# Reading a nanobody interface with a bacterial DUF6471 protein

The target, a bacterial DUF6471 domain-containing protein: MNMKAREQIKSLLAAKNIKMKELCLLLSEKMGKNYSSNNLSNKLIRGSITYNEVLLIADILGYKITFIDTEDFKKRGGGEKPPRHS

The starting binder, a 119-residue nanobody: EVQLLESGGGEVQPGGSLRLSCAASGFTVSSYYMSWYRQAPGKQREWVSHIEESGSTGYAESVKGRFTISRDNAKNTLYLQMSSLRAEDTAVYYCARLSKEGGRYHTVWGQGTLVTVKP

Predicted starting complex, target first:
């Protein structure tokens, strides 16, 4: 089980000073079903949280999820960016 | 000042009905995402129902088919019609306005109205 999602979401809650219970209330409204703190914690522990759930959590907490091309990230490590076609 | 005032709670027999009201002041109910929540003793507050600005509604699975959310724009009031009430519906019911301000969600809560379903 990869625990990075659980720890990342807990870190974001701390950074925004938002409690798990508060997140669950907002998530419940947006998903149209109830989440308790235990339900969400269990989904994080079991790795059954969906990507759409993570996107919505990010929106609630005021974050945008983006993908960074690993070649662009490697360029910051001292290499030149590979040539791009079209 | 934004305020929400719930009323209509009381004691009722199982299978009975109640209508809760939430009188709003300081804003227009139809311009906001409005919700009902409830909290039973010793339990976490849980979402019951919402009505969006568009008029679209949603319900928690435990209340579908028994509860109906509505609003009266002329009276600036949100309603929750509850029928087929059960003991597990006993709770303090809260009206809530949800908005997103400056990229953050903000919830305004009423003080709540008690619903007791007697065994």
């Amino acid at each position: 089980m990869n625990m990075k999602a659980r720890e990342q979401i807990k870190s974001l809650l701390a950074a925004k000073n938002i409690k798990m219970k508060e997140l669950c209330l907002l998530l419940s409204e947006k998903m149209g079903k109830n989440y308790s703190s235990n339900n969400l914690s269990n989904k994080l522990i079991r790795g059954s949280i969906t990507y759409n759930e993570v996107l919505l959590i990010a929106d609630i907490l005021g974050y945008k999820i983006t993908f960074i091309d690993t070649e662009d990230f490697k360029k910051r490590g001292g290499g030149e960016k590979p040539p791009r076609h079209s | 000042e934004v305020q929400l005032l719930e009323s209509g709670g009381g004691e009722v027999q199982p299978g009975g009905s109640l209508r809760l009201s939430c009188a709003a002041s300081g804003f227009t109910v139809s311009s906001y995402y409005m919700s009902w929540y409830r909290q039973a003793p010793g339990k976490q507050r849980e979402w019951v129902s919402h009505i969006e600005e568009s008029g679209s509604t949603g319900y928690a699975e435990s209340v579908k088919g028994r509860f109906t959310i509505s609003r009266d724009n002329a009276k600036n009031t949100l309603y929750l019609q509850m029928s087929s009430l059960r003991a597990e519906d006993t709770a303090v019911y809260y009206c809530a306005r949800l908005s997103k301000e400056g990229g953050r969600y903000h919830t305004v809560w009423g003080q709540g109205t008690l619903v007791t379903v007697k065994p």

The site is largely helical, with target Leu25, Leu26 and Ile60 lying among charged residues such as Lys16, Glu29 and Asp59. The nanobody meets it with its framework and its CDR1 and CDR3 loops. Numbering runs sequentially along each chain and follows no antibody scheme.

None of these binders has been made or assayed; structures and outcomes alike are computed. Each mutant is built on the best design so far, the incumbent, and compared with it.

## Tyr105 to Gln

Q: Binder Tyr105, in CDR3, rests against target Leu26 and Ile60 and hydrogen-bonds to Asp59. Is Gln here deleterious to binding?

A: Yes, it is predicted to be, so Tyr stays. No reliable pose emerges, but the ring's packing may be missed.

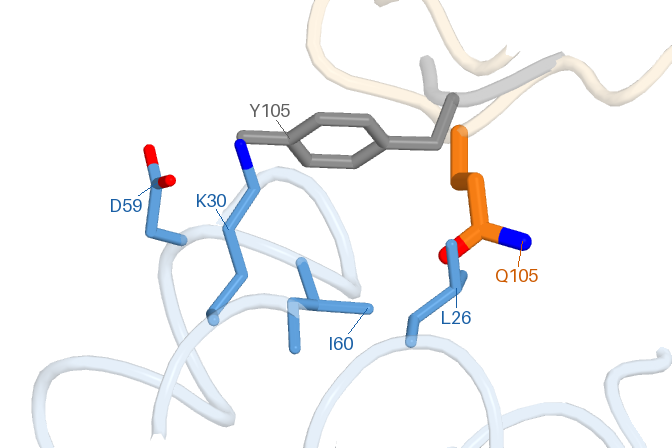
Tyr105 to Gln overlaid on the earlier pose, with the old side chain gray, the new one orange, and target Leu26, Lys30, Asp59 and Ile60 blue. The close-ups each come from a single predicted structure, whose polar contacts are dashed; the description keeps to bonds found in a majority of the models.

## Arg104 to Glu

Q: Binder Arg104, in CDR3, sits near the like charge of target Lys16. Does a Glu mutant outperform the incumbent?

A: No, it is predicted to underperform and is dropped. Reversing the charge looks attractive, and without a dependable pose the contacts cannot explain the loss.

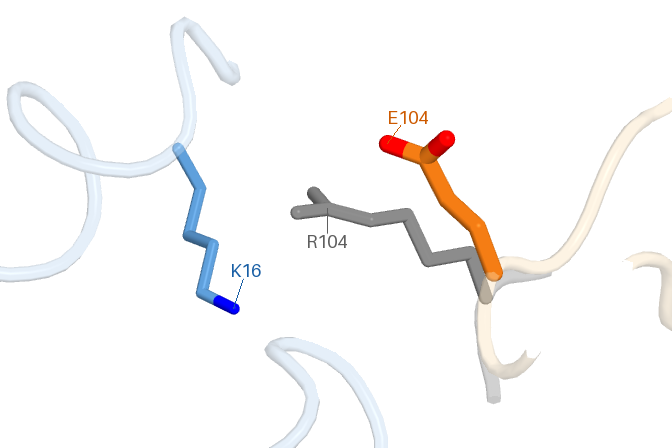
Arg104 to Glu overlaid on the earlier pose, beside target Lys16.

## Tyr105 to Leu

Q: Imagine Leu replacing binder Tyr105 against target Leu26, Asp59 and Ile60. How would affinity compare?

A: Predicted affinity is lower, and Tyr stays. The pose is uncertain, though Leu offers neither a ring nor a hydrogen-bonding tip.

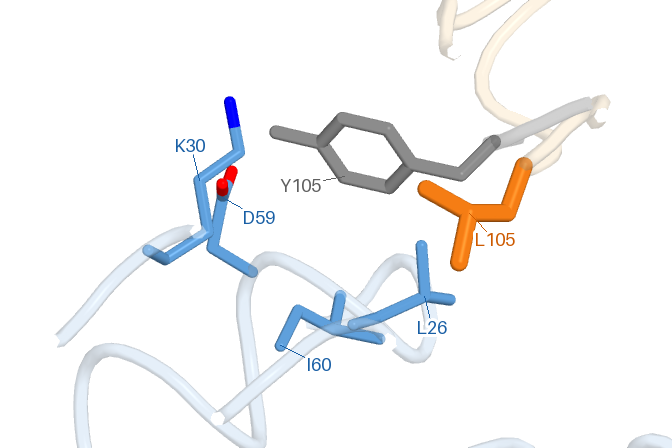
Tyr105 to Leu overlaid on the earlier pose, near target Leu26, Asp59 and Ile60.

## Tyr105 to Phe

Q: Binder Tyr105 hydrogen-bonds to target Asp59, and Phe is the same ring without the hydroxyl. Is this substitution deleterious?

A: Yes, modelled binding weakens, so Tyr remains. There is no trustworthy pose, but the comparison suggests that the hydroxyl contributes.

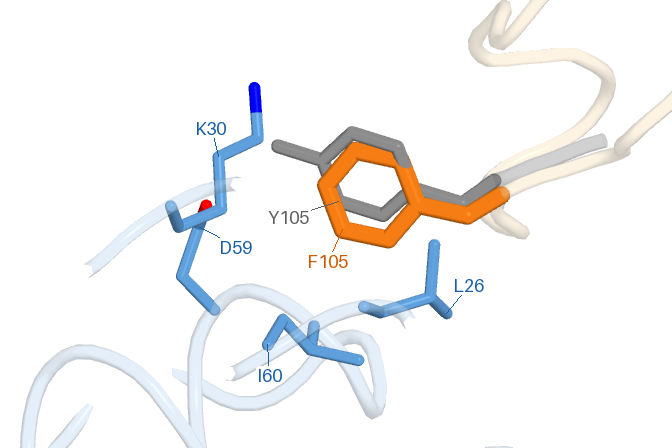
Tyr105 to Phe overlaid on the earlier pose, near target Leu26, Asp59 and Ile60.

## Thr107 to Leu

Q: Binder Thr107, in CDR3, only grazes target Leu26. Does a Leu mutant outperform the incumbent?

A: Yes, by a large predicted margin, and it becomes the incumbent. Leu107 nestles against target Leu25 and Leu26, probably covering this hydrophobic patch better than small, polar Thr.

Its neighbours adjust too. Binder Leu98 and Tyr105 leave target Leu26, binder Arg104 reaches target Ile18 and Leu61, and Tyr105 forms a backbone-to-backbone hydrogen bond with target Ile60.

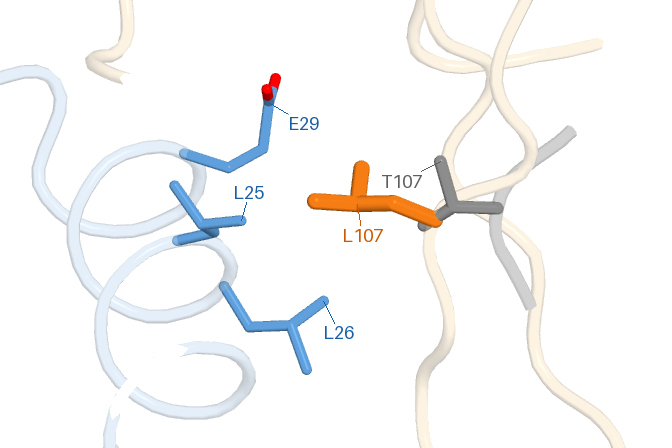
Thr107 to Leu, with target Leu25, Leu26 and Glu29.

## Leu107 to Phe

Q: Imagine Phe replacing binder Leu107 on target Leu25 and Leu26. How would affinity compare?

A: Computed affinity is far lower, so Leu stays. The mutant cannot be placed reliably; perhaps a rigid ring fits the patch poorly.

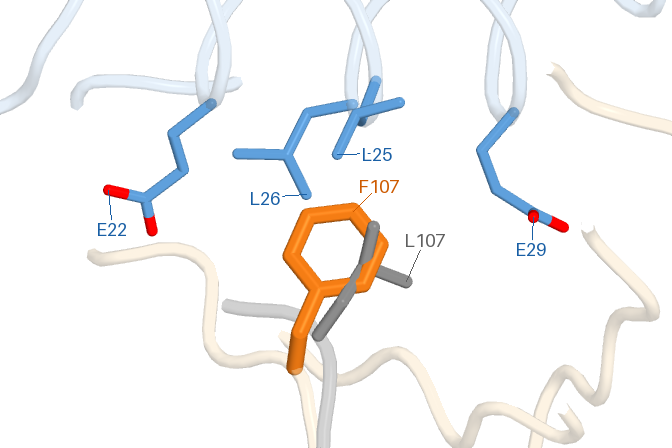
Leu107 to Phe overlaid on the earlier pose, near target Glu22, Leu25, Leu26 and Glu29.

## Ser35 to Arg

Q: Binder Ser35, in CDR1, hydrogen-bonds to target Glu29. Is Arg here deleterious?

A: Yes, severely so in the prediction, and Ser stays. Arg forms a salt bridge with Glu29, but binder Tyr37 loses its bond to the target Leu25 backbone, and CDR3 contacts shift from target Ile18 and Leu61 toward Lys16 and Asn17. The long side chain probably disturbs the surrounding fit.

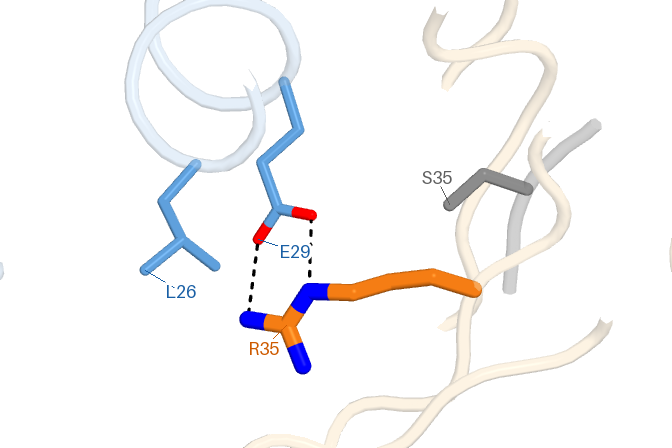
Ser35 to Arg, with target Leu26 and Glu29.

## Leu107 to Tyr

Q: Binder Leu107 covers target Leu25 and Leu26. Does a Tyr mutant outperform the incumbent?

A: No, it is predicted to fall far short and is discarded. Tyr touches both leucines and hydrogen-bonds to target Glu29, but binder Arg104 leaves target Leu61, and the backbone bond to target Ile60 disappears. As with Phe, a ring may be too bulky for the loop to seat well.

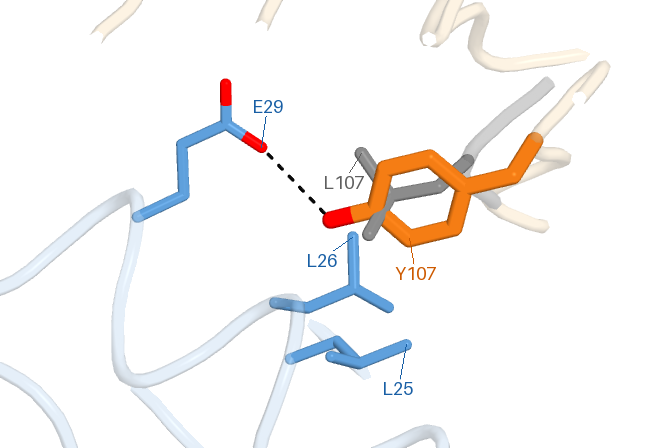
Leu107 to Tyr, with target Leu25, Leu26 and Glu29.

## Gly103 to Ile

Q: Binder Gly103, in CDR3, brushes target Leu61 and Gly62. How would affinity compare with Ile in its place?

A: Predicted affinity is much lower, and Gly stays. No convincing pose results; the loop may need glycine's small size or backbone freedom.

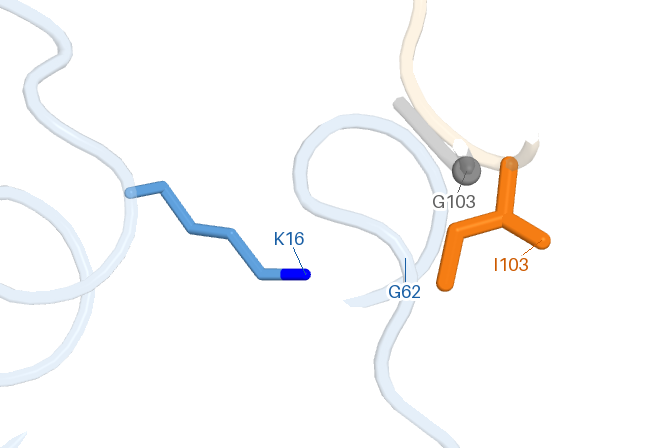
Gly103 to Ile, with target Lys16 and Gly62.

## Leu107 to Asn

Q: Binder Leu107 lies against target Leu25 and Leu26. Is the similarly sized Asn deleterious?

A: Yes, modelled binding drops sharply, so Leu remains. The pose is unresolved, but a polar amide presumably suits two leucines poorly.

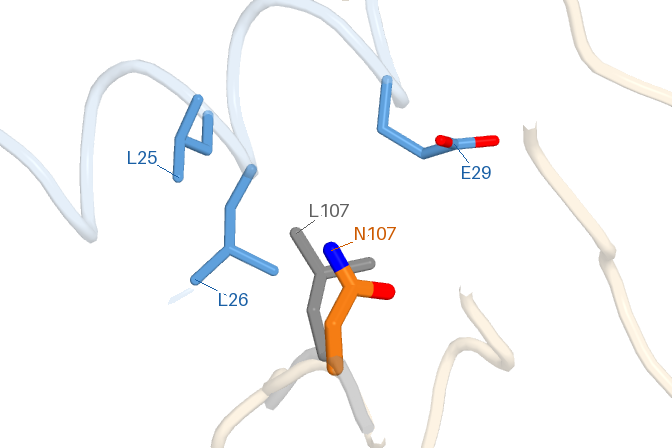
Leu107 to Asn overlaid on the earlier pose, near target Leu25, Leu26 and Glu29.

## Tyr105 to Gln, alongside Leu107

Q: Binder Tyr105 now touches target Lys30, Asp59 and Ile60, hydrogen-bonding to Lys30 and the Ile60 backbone. Does a Gln mutant outperform this incumbent?

A: No, predicted performance is on par, and Tyr is retained. Gln keeps both bonds and adds one to Asp59. The loop gains contacts with target Lys16, while binder Leu107 loses target Leu25. With Leu107 present, the ring seems less necessary than before.

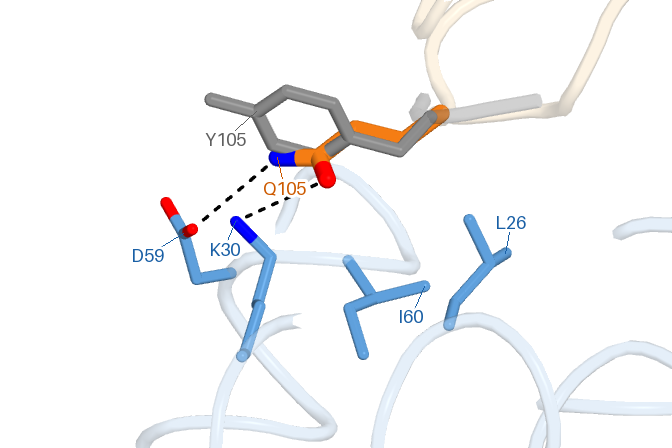
Tyr105 to Gln, with target Leu26, Lys30, Asp59 and Ile60.

## Tyr105 to Phe, alongside Leu107

Q: Imagine Phe replacing binder Tyr105 now that it hydrogen-bonds to target Lys30. How would affinity compare?

A: Computed affinity is lower, so Tyr stays. Phe still meets target Lys30 and Ile60 but loses the Lys30 hydrogen bond and the Asp59 contact. Taken with the Gln result, this suggests that a polar tip matters.

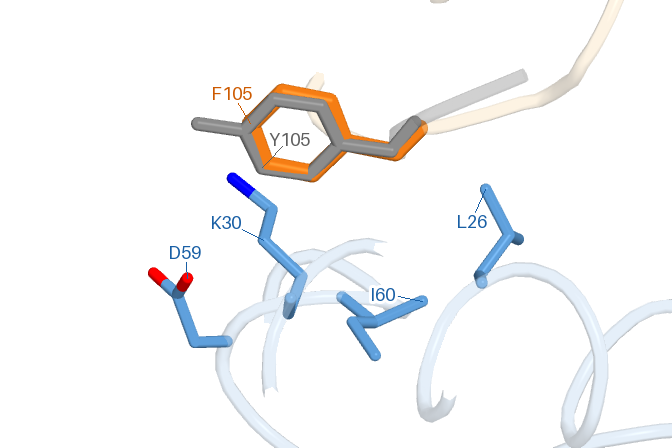
Tyr105 to Phe, with target Leu26, Lys30, Asp59 and Ile60.

## Arg104 to Gln

Q: Binder Arg104 now leans on target Ile18 and Leu61 and forms a salt bridge with Glu22. Is Gln deleterious?

A: No, it is predicted to be advantageous and is carried forward. Gln gives up the salt bridge, keeps both hydrophobic contacts and adds target Lys16, while binder Trp47 gains a hydrogen bond to target Glu29. A neutral side chain may sit more comfortably beside Lys16.

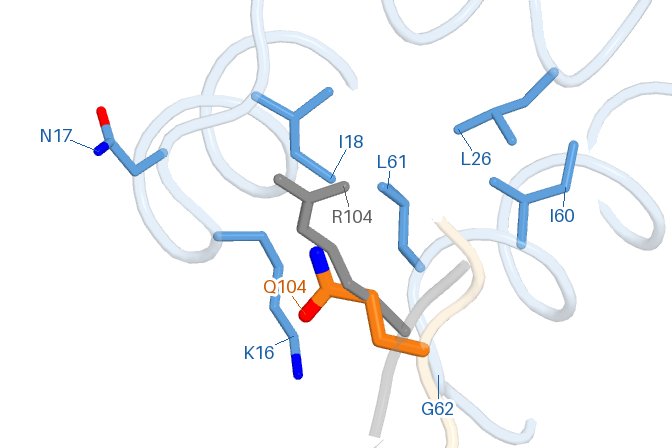
Arg104 to Gln, with target Lys16, Ile18 and Leu61.

## Gln104 to Asp

Q: Binder Gln104 contacts target Lys16, Ile18 and Leu61. Does an Asp mutant outperform the incumbent?

A: No, its predicted binding is far weaker, and Gln stays. Like Glu earlier, Asp yields no reliable pose. An acid beside Ile18 and Leu61 may cost more than attraction to Lys16 repays.

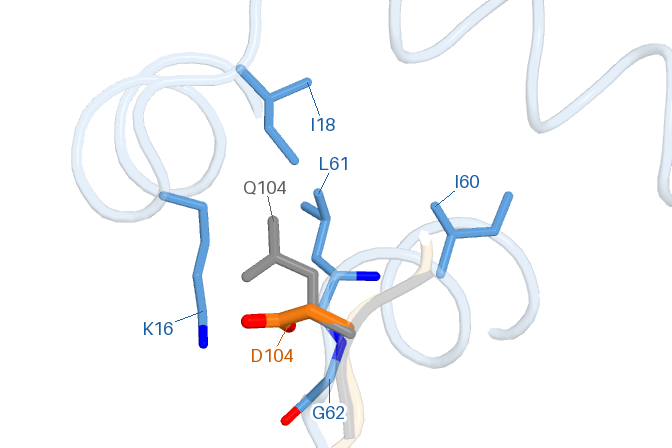
Gln104 to Asp overlaid on the earlier pose, near target Lys16, Ile18 and Leu61.

## Tyr105 to Phe, alongside Gln104 and Leu107

Q: Binder Tyr105 still touches target Lys30, Asp59 and Ile60. How would affinity compare with Phe in this setting?

A: Predicted affinity is lower again, so Tyr remains. The packing survives, but the Lys30 hydrogen bond goes, as do contacts from binder Trp47, His50 and Leu98 to target Glu29. The hydroxyl again appears useful.

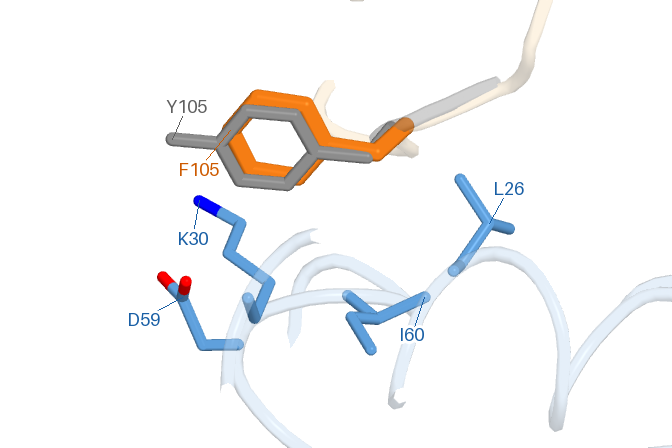
Tyr105 to Phe, with target Leu26, Lys30, Asp59 and Ile60.

## Leu98 to Arg

Q: Binder Leu98, in CDR3, rests against target Glu29. Is Arg here deleterious?

A: Yes, modelled binding weakens, and Leu stays. Arg forms a salt bridge with Glu29 and touches target Leu26, but also approaches the positive Lys30. That repulsion, together with lost bonds from binder Trp47 and His50 to Glu29, may outweigh the gain.

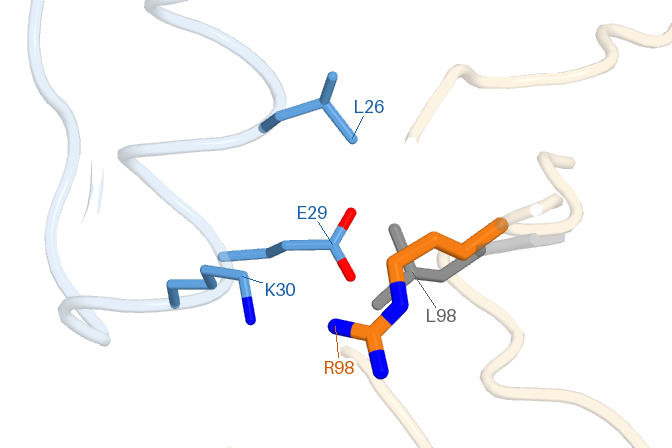
Leu98 to Arg, with target Leu26, Glu29 and Lys30.

## Tyr59 to Gly

Q: Binder Tyr59, in CDR2, only skims target Gly32. Does a Gly mutant outperform the incumbent?

A: No, it is predicted to do far worse, so Tyr is kept. Gly makes no lasting target contact, and binder His50 and Leu98 each lose a contact with target Glu29. Tyr59 may support the binding surface from within the nanobody.

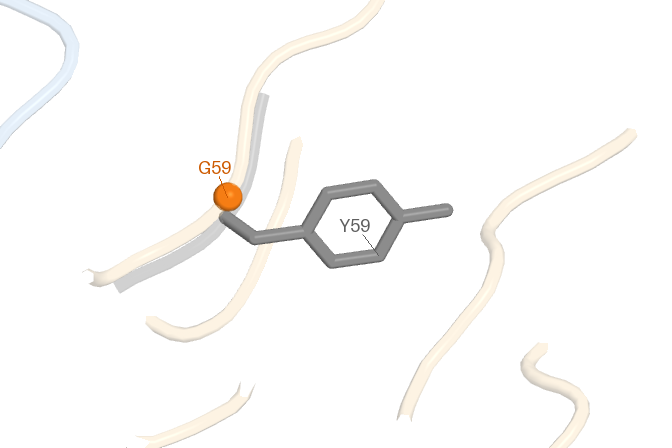
Tyr59 to Gly, with no target residue near enough to draw.

## Tyr33 to Arg

Q: Binder Tyr33, in CDR1, now scarcely reaches target Glu29. How would affinity compare with Arg there?

A: Predicted affinity is higher, and this mutant becomes the incumbent. Arg lies along Glu29, forming a salt bridge and a hydrogen bond to its backbone. These apparently outweigh the loss of binder Trp47's contact with target Ser28 and of bonds from Trp47 and His50 to Glu29.

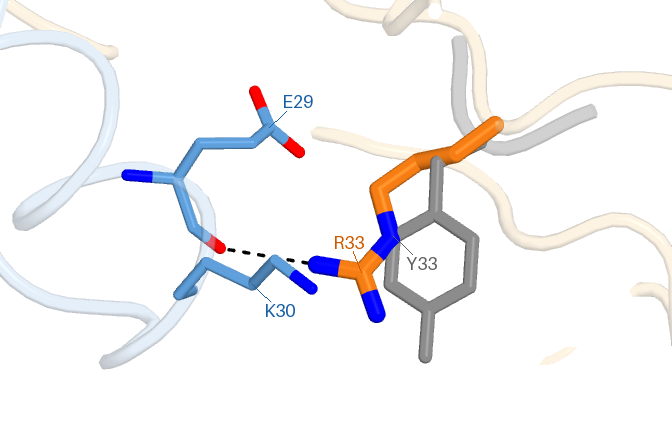
Tyr33 to Arg, with target Glu29 and Lys30.

## What this target wants from a binder

The best design combines Thr107 to Leu, Arg104 to Gln and Tyr33 to Arg. It is predicted to bind far better than the start, with a confidently modelled interface.

Its sequence: EVQLLESGGGEVQPGGSLRLSCAASGFTVSSYRMSWYRQAPGKQREWVSHIEESGSTGYAESVKGRFTISRDNAKNTLYLQMSSLRAEDTAVYYCARLSKEGGQYHLVWGQGTLVTVKP

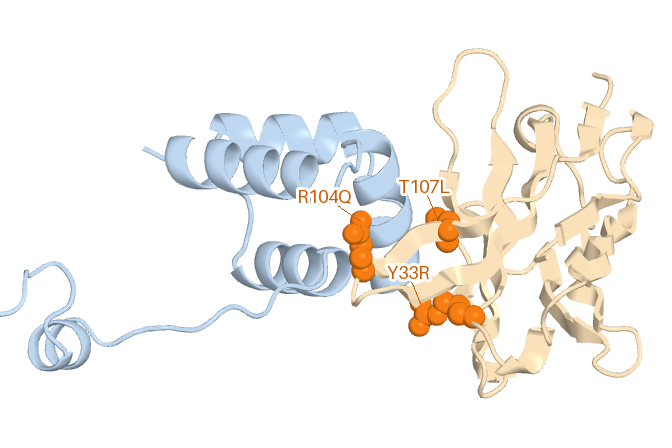
The final complex, with the target pale blue, the binder pale orange and the substituted side chains as orange spheres.

The predictions favor an aliphatic Leu at binder position 107 over target Leu25 and Leu26, with framework Tyr37 and Trp109 also covering Leu25. They favor neutral Gln at 104, against target Lys16 and Leu61, and a hydrogen-bonding side chain at 105 for target Lys30. Tyr serves there, and Gln matches it in a Leu107 background.

Target Glu29 is the polar hub, engaged by binder Arg33, Ser35, Tyr37 and His50, with Trp47 and Leu98 alongside. Placement matters: Arg forms a modelled salt bridge to it from 33, 35 or 98, but helps only from 33.

The predictions argue against aromatic rings or Asn at 107, acids at 104 and purely nonpolar side chains at 105. They also favor keeping binder Gly103 and Tyr59, whose importance is easy to miss from side-chain contacts alone.